The target was an arsenate reductase (glutaredoxin) from Alphaproteobacteria: MKFTLLHNRNCSKSKACLQILENESIDFKIRDYIKDPLSLEEIKDLIQNLLGNKFDILRNKTRKDFENKDLVKFIFENQKNLQRPIFFDGRNYIICRPPDIVLQHI

The starting binder was a nanobody, numbered here sequentially and not by an antibody scheme: QVKLEESGGGLVQAGGSLRLSCAASGRTFSSYIMGWFRQTPGKERELVAAIFFSGRYSHYADSVKGRFTISRDNAKSTVYLQMNSLKPEDTAVYYCAASRRLREPDYWGPGTQVTVSS

Backbone model:
Amino acid sequence: MKFTLLHNRNCSKSKACLQILENESIDFKIRDYIKDPLSLEEIKDLIQNLLGNKFDILRNKTRKDFENKDLVKFIFENQKNLQRPIFFDGRNYIICRPPDIVLQHI
Amino acid sequence: QVKLEESGGGLVQAGGSLRLSCAASGRTFSSYIMGWFRQTPGKERELVAAIFFSGRYSHYADSVKGRFTISRDNAKSTVYLQMNSLKPEDTAVYYCAASRRLREPDYWGPGTQVTVSS
């Protein structure tokens, strides 16, 4: 399986997660989703395979922000609002807050 | 084809210290997360401490944080567990383990008994 870090290069926690992966010599891909946005299909996969509460996938949002909304479409149009960092272990996506959670999934 | 052998177990008074060692033979020691598990009769093995591939990052069970220190020497293919401030509840068989993923050991040592008397 291929590891992928969904990386926001302006986020300190995302940079910390990247450093952990590099320090442990993990073979992984970096997806800079700010410069290369996720497709609708990639977002569906992310939501479907996210470990934990699906609504934790967004920064600083209340449950009411998603009443009667299509979460996939909202993320597609607002990808800067994704919680970060997100690590893909080849099967599941994991929100690594704090960043060292990534160590549980390599 | 990784073979693990623990040493350093024994009997110690509460408050004392022990250092466990685990020698590994076989391929590519640095490609494994090394860990120590412990088991008391009638219970499942529980993770005590793990150290990641480079030796830079470690994970500890809450019950041992601040008292136990895991380390590894990749050149000597050896992992250590320094156990300080030992308590009677630390009494268990301690197993060295090698794994590709945390909590999913591929190889186990035969175990070493640690007994902490009050």

The site on the target comprised Gln19, Ile20, Asn23, Glu24, Leu103, Gln104 and His105 in helices, Phe3 in a strand, and Ile26, Asp89 and the C-terminal Ile106 in loops. All structures and effects on binding were computed with a model, and none was measured. Each round was compared with the parent sequence, the best design up to that point. Throughout, mutated residues belong to the nanobody and the residues they touch belong to the target.

The first round changed CDR2, with tryptophan in place of Phe52, arginine in place of Phe53 and isoleucine in place of Arg56. Phe52 had rested against Leu103, Phe53 had made a backbone hydrogen bond to Glu24, and Arg56 had leaned on Asn23. The variant was predicted to bind much more tightly and became the parent sequence. Trp52 kept Leu103, hydrogen-bonded to its backbone and also reached Glu24. Arg53 added a salt bridge with Glu24, while Ile56 stayed against Asn23. The indole NH and the positive charge offered polar interactions that phenylalanine cannot, a likely source of the gain, though no mutation was tested alone.

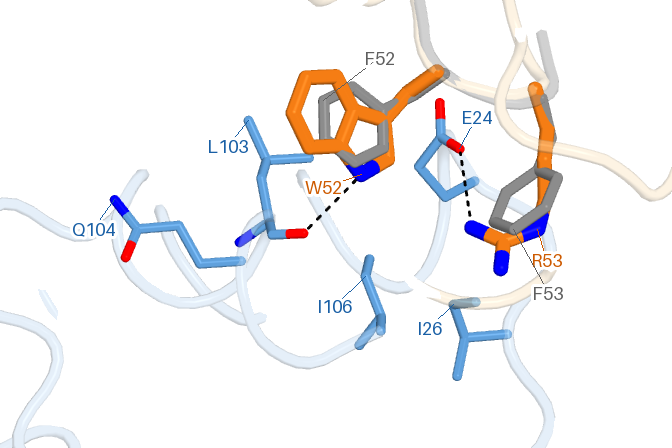
Tryptophan in place of Phe52 and arginine in place of Phe53 near Glu24 and Leu103, with old side chains gray, new ones orange and target residues blue. Here and below, any dashes link polar atoms that lie close in one sampled model; some don't hold up in repeat predictions, and the text doesn't count them.

Round 2 put threonine in place of Ser54, which hydrogen-bonded to Glu24 through both backbone and side chain, and valine in place of Ile56, the neighbor of Asn23. The pair was predicted to be harmful and was dropped. Thr54 traded its bonds to Glu24 for one to the Asn23 backbone, and the shorter Val56 only grazed Asn23. The nanobody's Tyr57 also lost touch with Glu24. New packing by Trp52 and Arg53 apparently did not compensate.

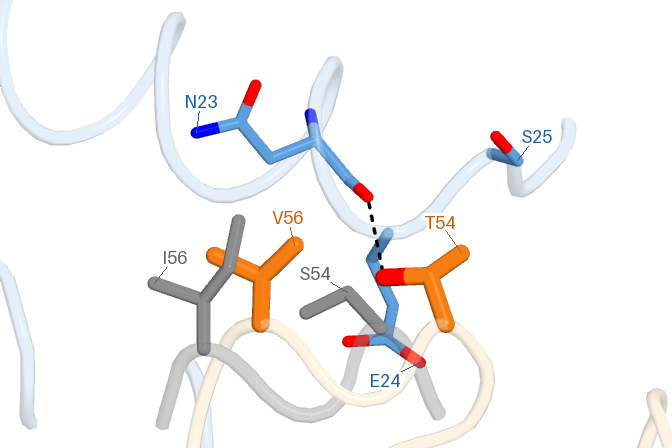
Threonine in place of Ser54 and valine in place of Ile56, beside Asn23 and Glu24.

In CDR3, round 3 placed tyrosine in place of Leu102, which just brushed the target's Ile106, and glutamine in place of the nanobody's Glu104, which had no steady contact. This was predicted to boost binding, and both mutations were kept. Tyr102 lay against the target's Gln104 and made a backbone-to-backbone hydrogen bond with Ile106, while the nanobody's Arg101 settled onto Phe3 and Ile106. The new glutamine still had no lasting partner. The larger ring probably helped seat the loop, although removing a negative charge may also have mattered.

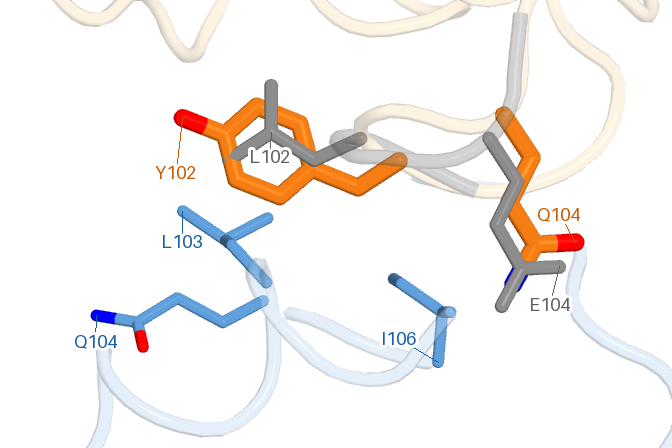
Tyrosine in place of Leu102 and glutamine in place of Glu104, with the target's Leu103, Gln104 and Ile106.

Round 4 tried valine in place of Trp52, glycine in place of Ser54 and glutamine in place of Tyr57. Trp52 had covered Glu24, Leu103 and Ile106, and Ser54 had bonded to Glu24. Tyr57 had spanned Ile20, Asn23, Glu24 and Leu103, with a hydrogen bond to Asn23. By the model, the variant was far less likely to bind, and it had no reliable pose. Losing both rings and the serine hydroxyl presumably stripped away the core of the interface.

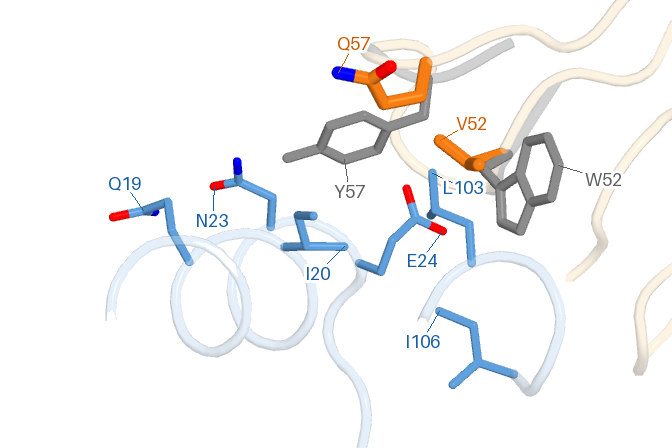
Glutamine in place of Tyr57 and valine in place of Trp52, laid onto the earlier pose near Ile20, Asn23 and Leu103.

Next came arginine in place of Tyr57, leucine in place of Arg100 and glutamate in place of Arg101. Tyr57 had lain across the helix carrying Asn23, Arg100 had skimmed Ile106, and Arg101 had touched Phe3 and Ile106. The combination was predicted to be very harmful, and the model could not place it with confidence. Arginine may be a poor cover for Ile20 and Leu103, and a glutamate near the target's Asp89 could be repelled.

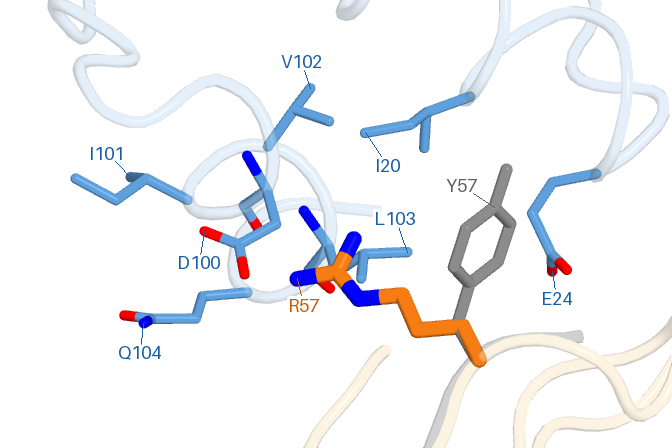
Arginine in place of Tyr57, laid onto the earlier pose near Ile20, Glu24 and Leu103.

Round 6 introduced valine in place of Ile33, a CDR1 residue in slight contact with Ile106, and leucine in place of Ile56, against Asn23. Tighter binding was predicted, and this became the parent sequence. Both new residues kept the old contacts, so these did not explain the gain. Elsewhere, the nanobody's Arg53 reached Ile26 and its Arg101 hydrogen-bonded to the Asp89 backbone, suggesting a subtle resettling of the loops.

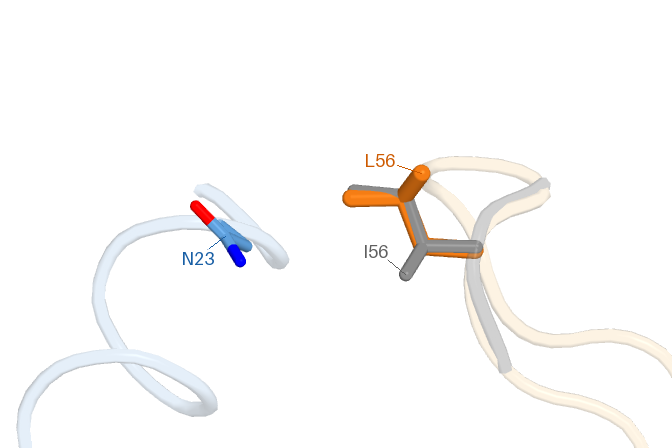
Leucine in place of Ile56, beside Asn23.

Round 7 used isoleucine in place of Leu56, which touched Asn23, along with leucine in place of Arg103 and glutamate in place of Asp106, nanobody residues without steady contacts. The set was predicted to be harmless but no improvement, so the parent sequence stayed. Ile56 still met Asn23, and the CDR3 replacements found no partner. Position 56 seemed to accept either isomer.

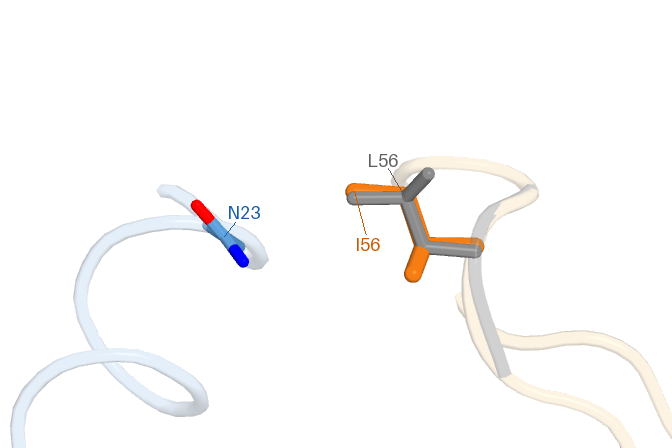
Isoleucine in place of Leu56, beside Asn23.

The mutations of round 8 were phenylalanine in place of Arg53 and lysine in place of Ser54. Both old residues had bonded to Glu24, and Arg53 had also touched Ile26. This variant was predicted to bind far more weakly and was set aside. Phe53 lay against Ile26 and Ile106, and Lys54 hydrogen-bonded to Ser25, while the nanobody's Arg101 shifted from Ile106 to Met1. The backbone bonds to Glu24 survived, but the salt bridge and the serine's side-chain bond were gone. Glu24 probably needed well-placed polar partners, and the nearby lysine did not stand in for them.

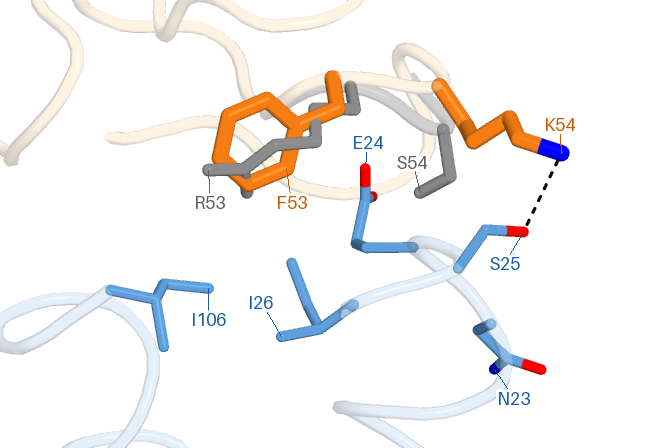
Phenylalanine in place of Arg53 and lysine in place of Ser54, near Glu24, Ser25 and Ile26.

Round 9 had phenylalanine in place of Tyr57, which hydrogen-bonded to Asn23, and isoleucine in place of Tyr102, which engaged Gln104 and the Ile106 backbone. The change was predicted to diminish binding sharply. Phe57 preserved all the packing of the tyrosine but, lacking a hydroxyl, lost the bond to Asn23. Ile102 still touched Gln104 but lost the bond to Ile106. Packing alone appeared insufficient.

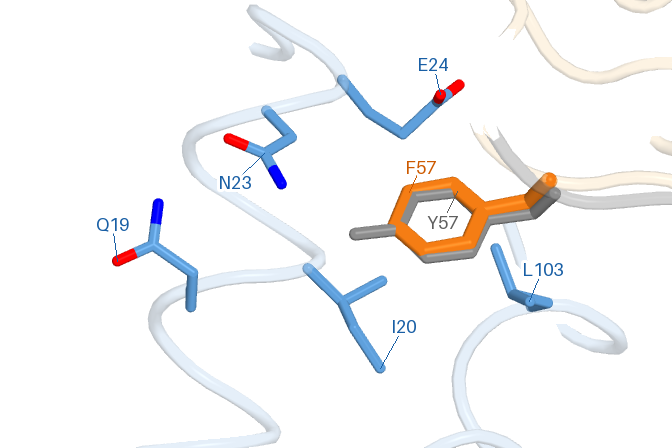
Phenylalanine in place of Tyr57, among Ile20, Asn23, Glu24 and Leu103.

Round 10 paired isoleucine in place of Tyr102, the partner of Gln104 and Ile106, with isoleucine in place of Leu56, next to Asn23. Weaker binding was predicted, and the parent sequence remained. Ile56 held its contact, but Ile102 made only glancing ones. The nanobody's Arg101 lost Phe3 and Asp89, and its Arg53 lost Ile26. Since Ile56 had been tolerated in round 7, position 102 was the likelier cause. The steeper fall in round 9 hinted, in turn, that the Tyr57 hydroxyl mattered.

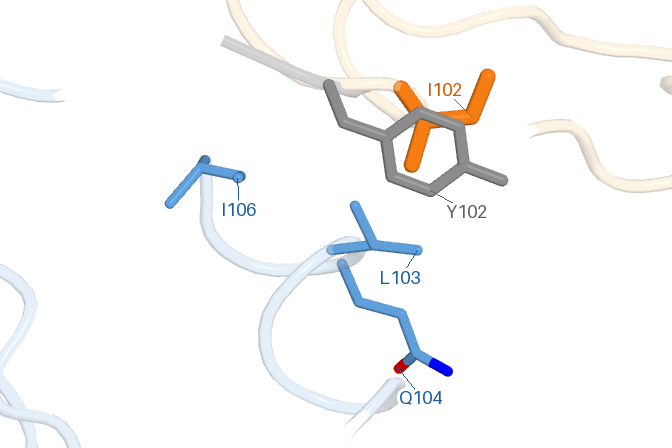
Isoleucine in place of Tyr102, near Leu103, Gln104 and Ile106.

Round 11 combined glycine in place of Tyr57, leucine in place of Arg101 and phenylalanine in place of Tyr102. The old residues had engaged, respectively, the surface from Ile20 to Leu103, the Phe3, Asp89 and Ile106 patch, and Gln104 with Ile106. The model judged binding much less likely and found no dependable arrangement. Glycine removed a broad contact surface and leucine could not donate arginine's hydrogen bond, so little could be learned about the conservative change at 102.

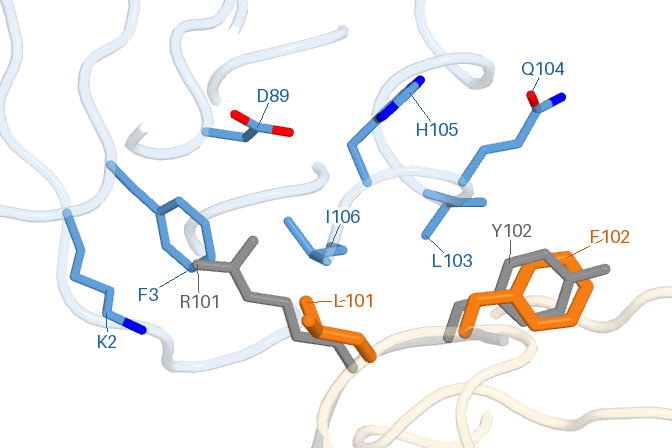
Leucine in place of Arg101 and phenylalanine in place of Tyr102, laid onto the earlier pose near Phe3, Asp89 and Ile106.

In round 12, tyrosine stood in place of Trp52, which had touched Glu24, Leu103 and Ile106, and methionine in place of Tyr102, which had met Gln104 and Ile106. The pair was predicted to be strongly harmful. Tyr52 touched only Leu103, without the bond to its backbone, and Met102 merely brushed Leu103 and Ile106. The nanobody's Arg53 gained a bond to the Ile106 backbone, but its Arg101 lost the one to Asp89. A smaller ring apparently could not match tryptophan's reach.

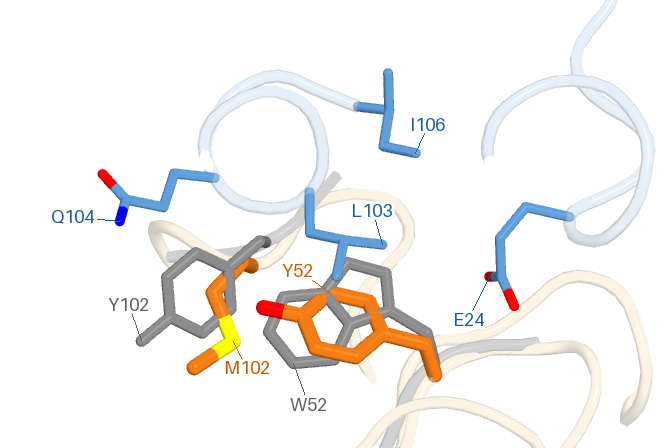
Tyrosine in place of Trp52 and methionine in place of Tyr102, near Glu24, Leu103 and Ile106.

Round 13 brought methionine in place of Val33, at the edge of Ile106, histidine in place of Trp52 and phenylalanine in place of Tyr57. The old aromatics had hydrogen-bonded to the Leu103 backbone and to Asn23, respectively. A large loss of binding was predicted, with no trustworthy pose. Histidine offers less surface than tryptophan and phenylalanine has no hydroxyl, so ring shape alone was probably not enough.

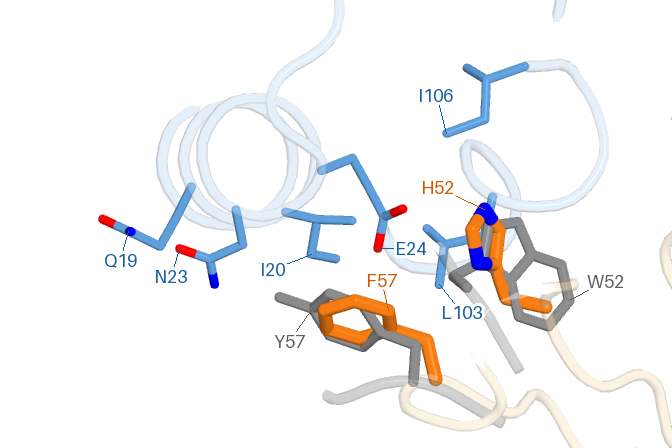
Phenylalanine in place of Tyr57 and histidine in place of Trp52, near Asn23, Glu24 and Leu103.

Round 14 tested valine in place of Ser54, proline in place of Leu56 and histidine in place of Tyr102, whose partners had been Glu24, Asn23, and Gln104 with Ile106. The variant was far less likely to bind, by the model, and its position was uncertain. Valine lacks the serine hydroxyl and proline may have distorted CDR2, but the contributions could not be separated.

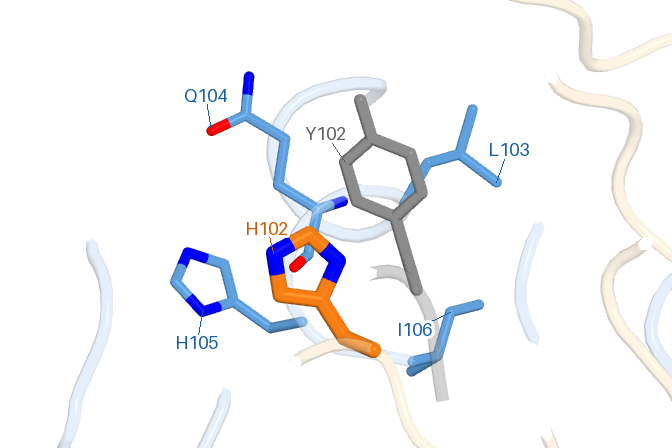
Histidine in place of Tyr102, laid onto the earlier pose near Gln104 and Ile106.

Round 15 set serine in place of Arg53 and tryptophan in place of Ser54, both of which had gripped Glu24. This was predicted to diminish binding greatly, and no convincing complex emerged. Serine cannot form the salt bridge, and tryptophan was probably too bulky for the space Ser54 had occupied.

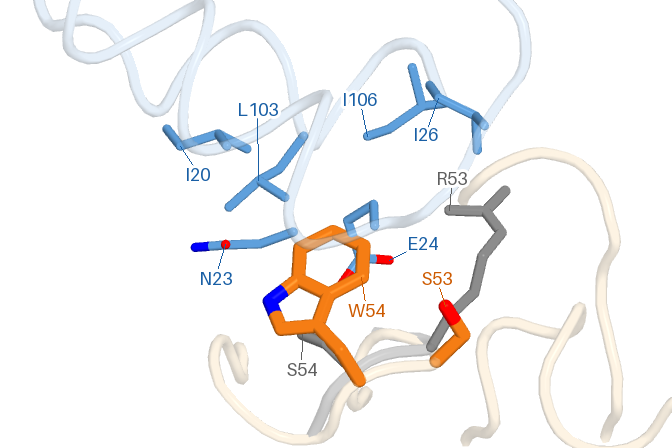
Tryptophan in place of Ser54 and serine in place of Arg53, laid onto the earlier pose near Glu24 and Ile26.

For round 16, valine went in place of Trp52, which bonded to the Leu103 backbone, and tyrosine in place of Arg53, the charged partner of Glu24. Much weaker binding was predicted, without a settled pose. The mutations removed the indole and the positive charge introduced in the first round, consistent with at least one of them being important.

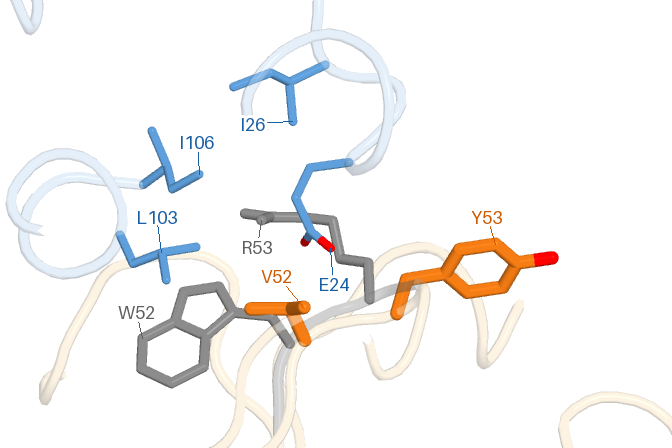
Valine in place of Trp52 and tyrosine in place of Arg53, laid onto the earlier pose near Glu24 and Leu103.

Round 17 involved leucine in place of Ser54, isoleucine in place of Leu56 and asparagine in place of Tyr102. These positions had contacted Glu24, Asn23, and Gln104 with Ile106. The set was predicted to be severely harmful and could not be positioned reliably. With Ile56 tolerated earlier, the likelier causes were a hydrophobic group facing the Glu24 carboxylate and the missing ring at 102.

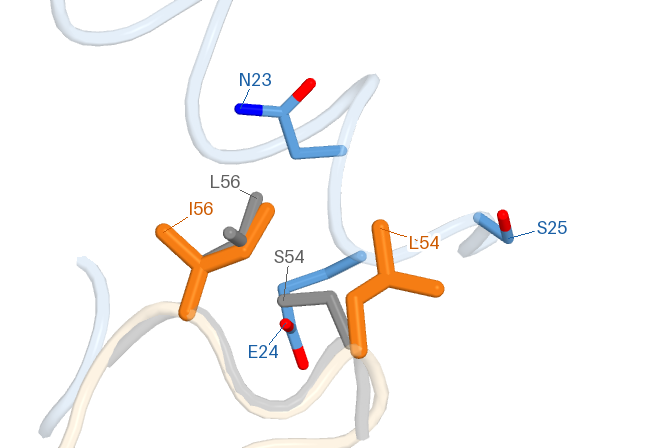
Leucine in place of Ser54 and isoleucine in place of Leu56, laid onto the earlier pose beside Asn23 and Glu24.

Round 18 took serine in place of Arg53, which had touched Glu24 and Ile26, and arginine in place of Tyr57, which had spanned Ile20, Asn23, Glu24 and Leu103. The variant was predicted to bind much more weakly and was not kept. It adopted a different pose, with Ser53 bonded to the target's Gln104, and Arg57 forming a salt bridge with Asp89 and hydrogen bonds to Asn92 and His105. These polar contacts apparently could not replace the original hold around Glu24.

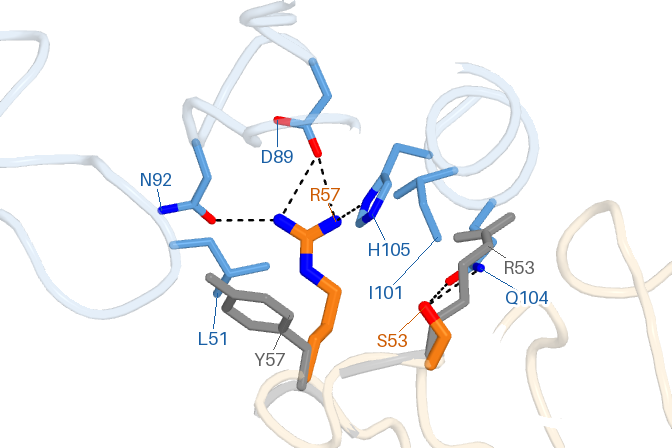
Arginine in place of Tyr57 and serine in place of Arg53, with the old binder laid onto the new pose near Asp89, Asn92, Gln104 and His105.

The best design overall came from round 6 and carried Val33, Trp52, Arg53, Leu56, Tyr102 and Gln104 as its mutations. It had a confidently modelled interface and was predicted to bind far more tightly than the starting nanobody: QVKLEESGGGLVQAGGSLRLSCAASGRTFSSYVMGWFRQTPGKERELVAAIWRSGLYSHYADSVKGRFTISRDNAKSTVYLQMNSLKPEDTAVYYCAASRRYRQPDYWGPGTQVTVSS

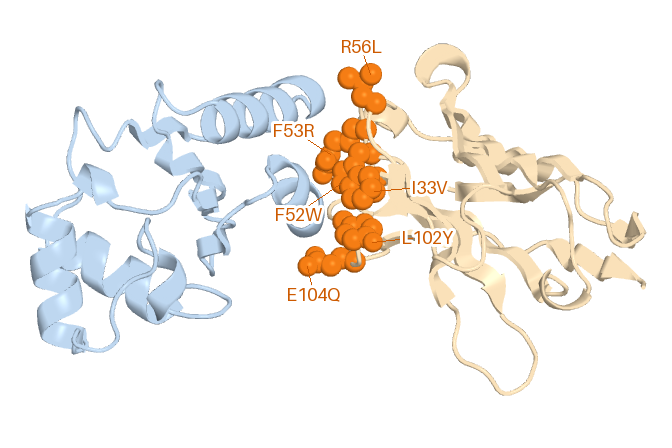
The final complex, with the target pale blue, the binder pale orange and side chains that differ from the start as orange spheres.

For this target, the predictions favored a CDR2 that combined broad packing with specific polar bonds. Tryptophan at binder position 52 covered the target's Leu103 and Ile106 and bonded to the Leu103 backbone. Arginine at 53 and a small serine at 54 held Glu24, leucine or isoleucine at 56 rested on Asn23, and tyrosine at 57 lay over Ile20 and Leu103 while bonding to Asn23. In CDR3, they favored arginine at 101 against Phe3, Asp89 and Ile106, and tyrosine at 102 against the target's Gln104 and Ile106, with the nanobody's positions 103 and 106 seemingly freer to vary. They disfavored smaller residues at 52, loss of the charge at 53, bulky or hydrophobic groups at 54, and replacement of either tyrosine, even by phenylalanine at 57. Because every round changed several residues, these preferences remained inferences from combinations.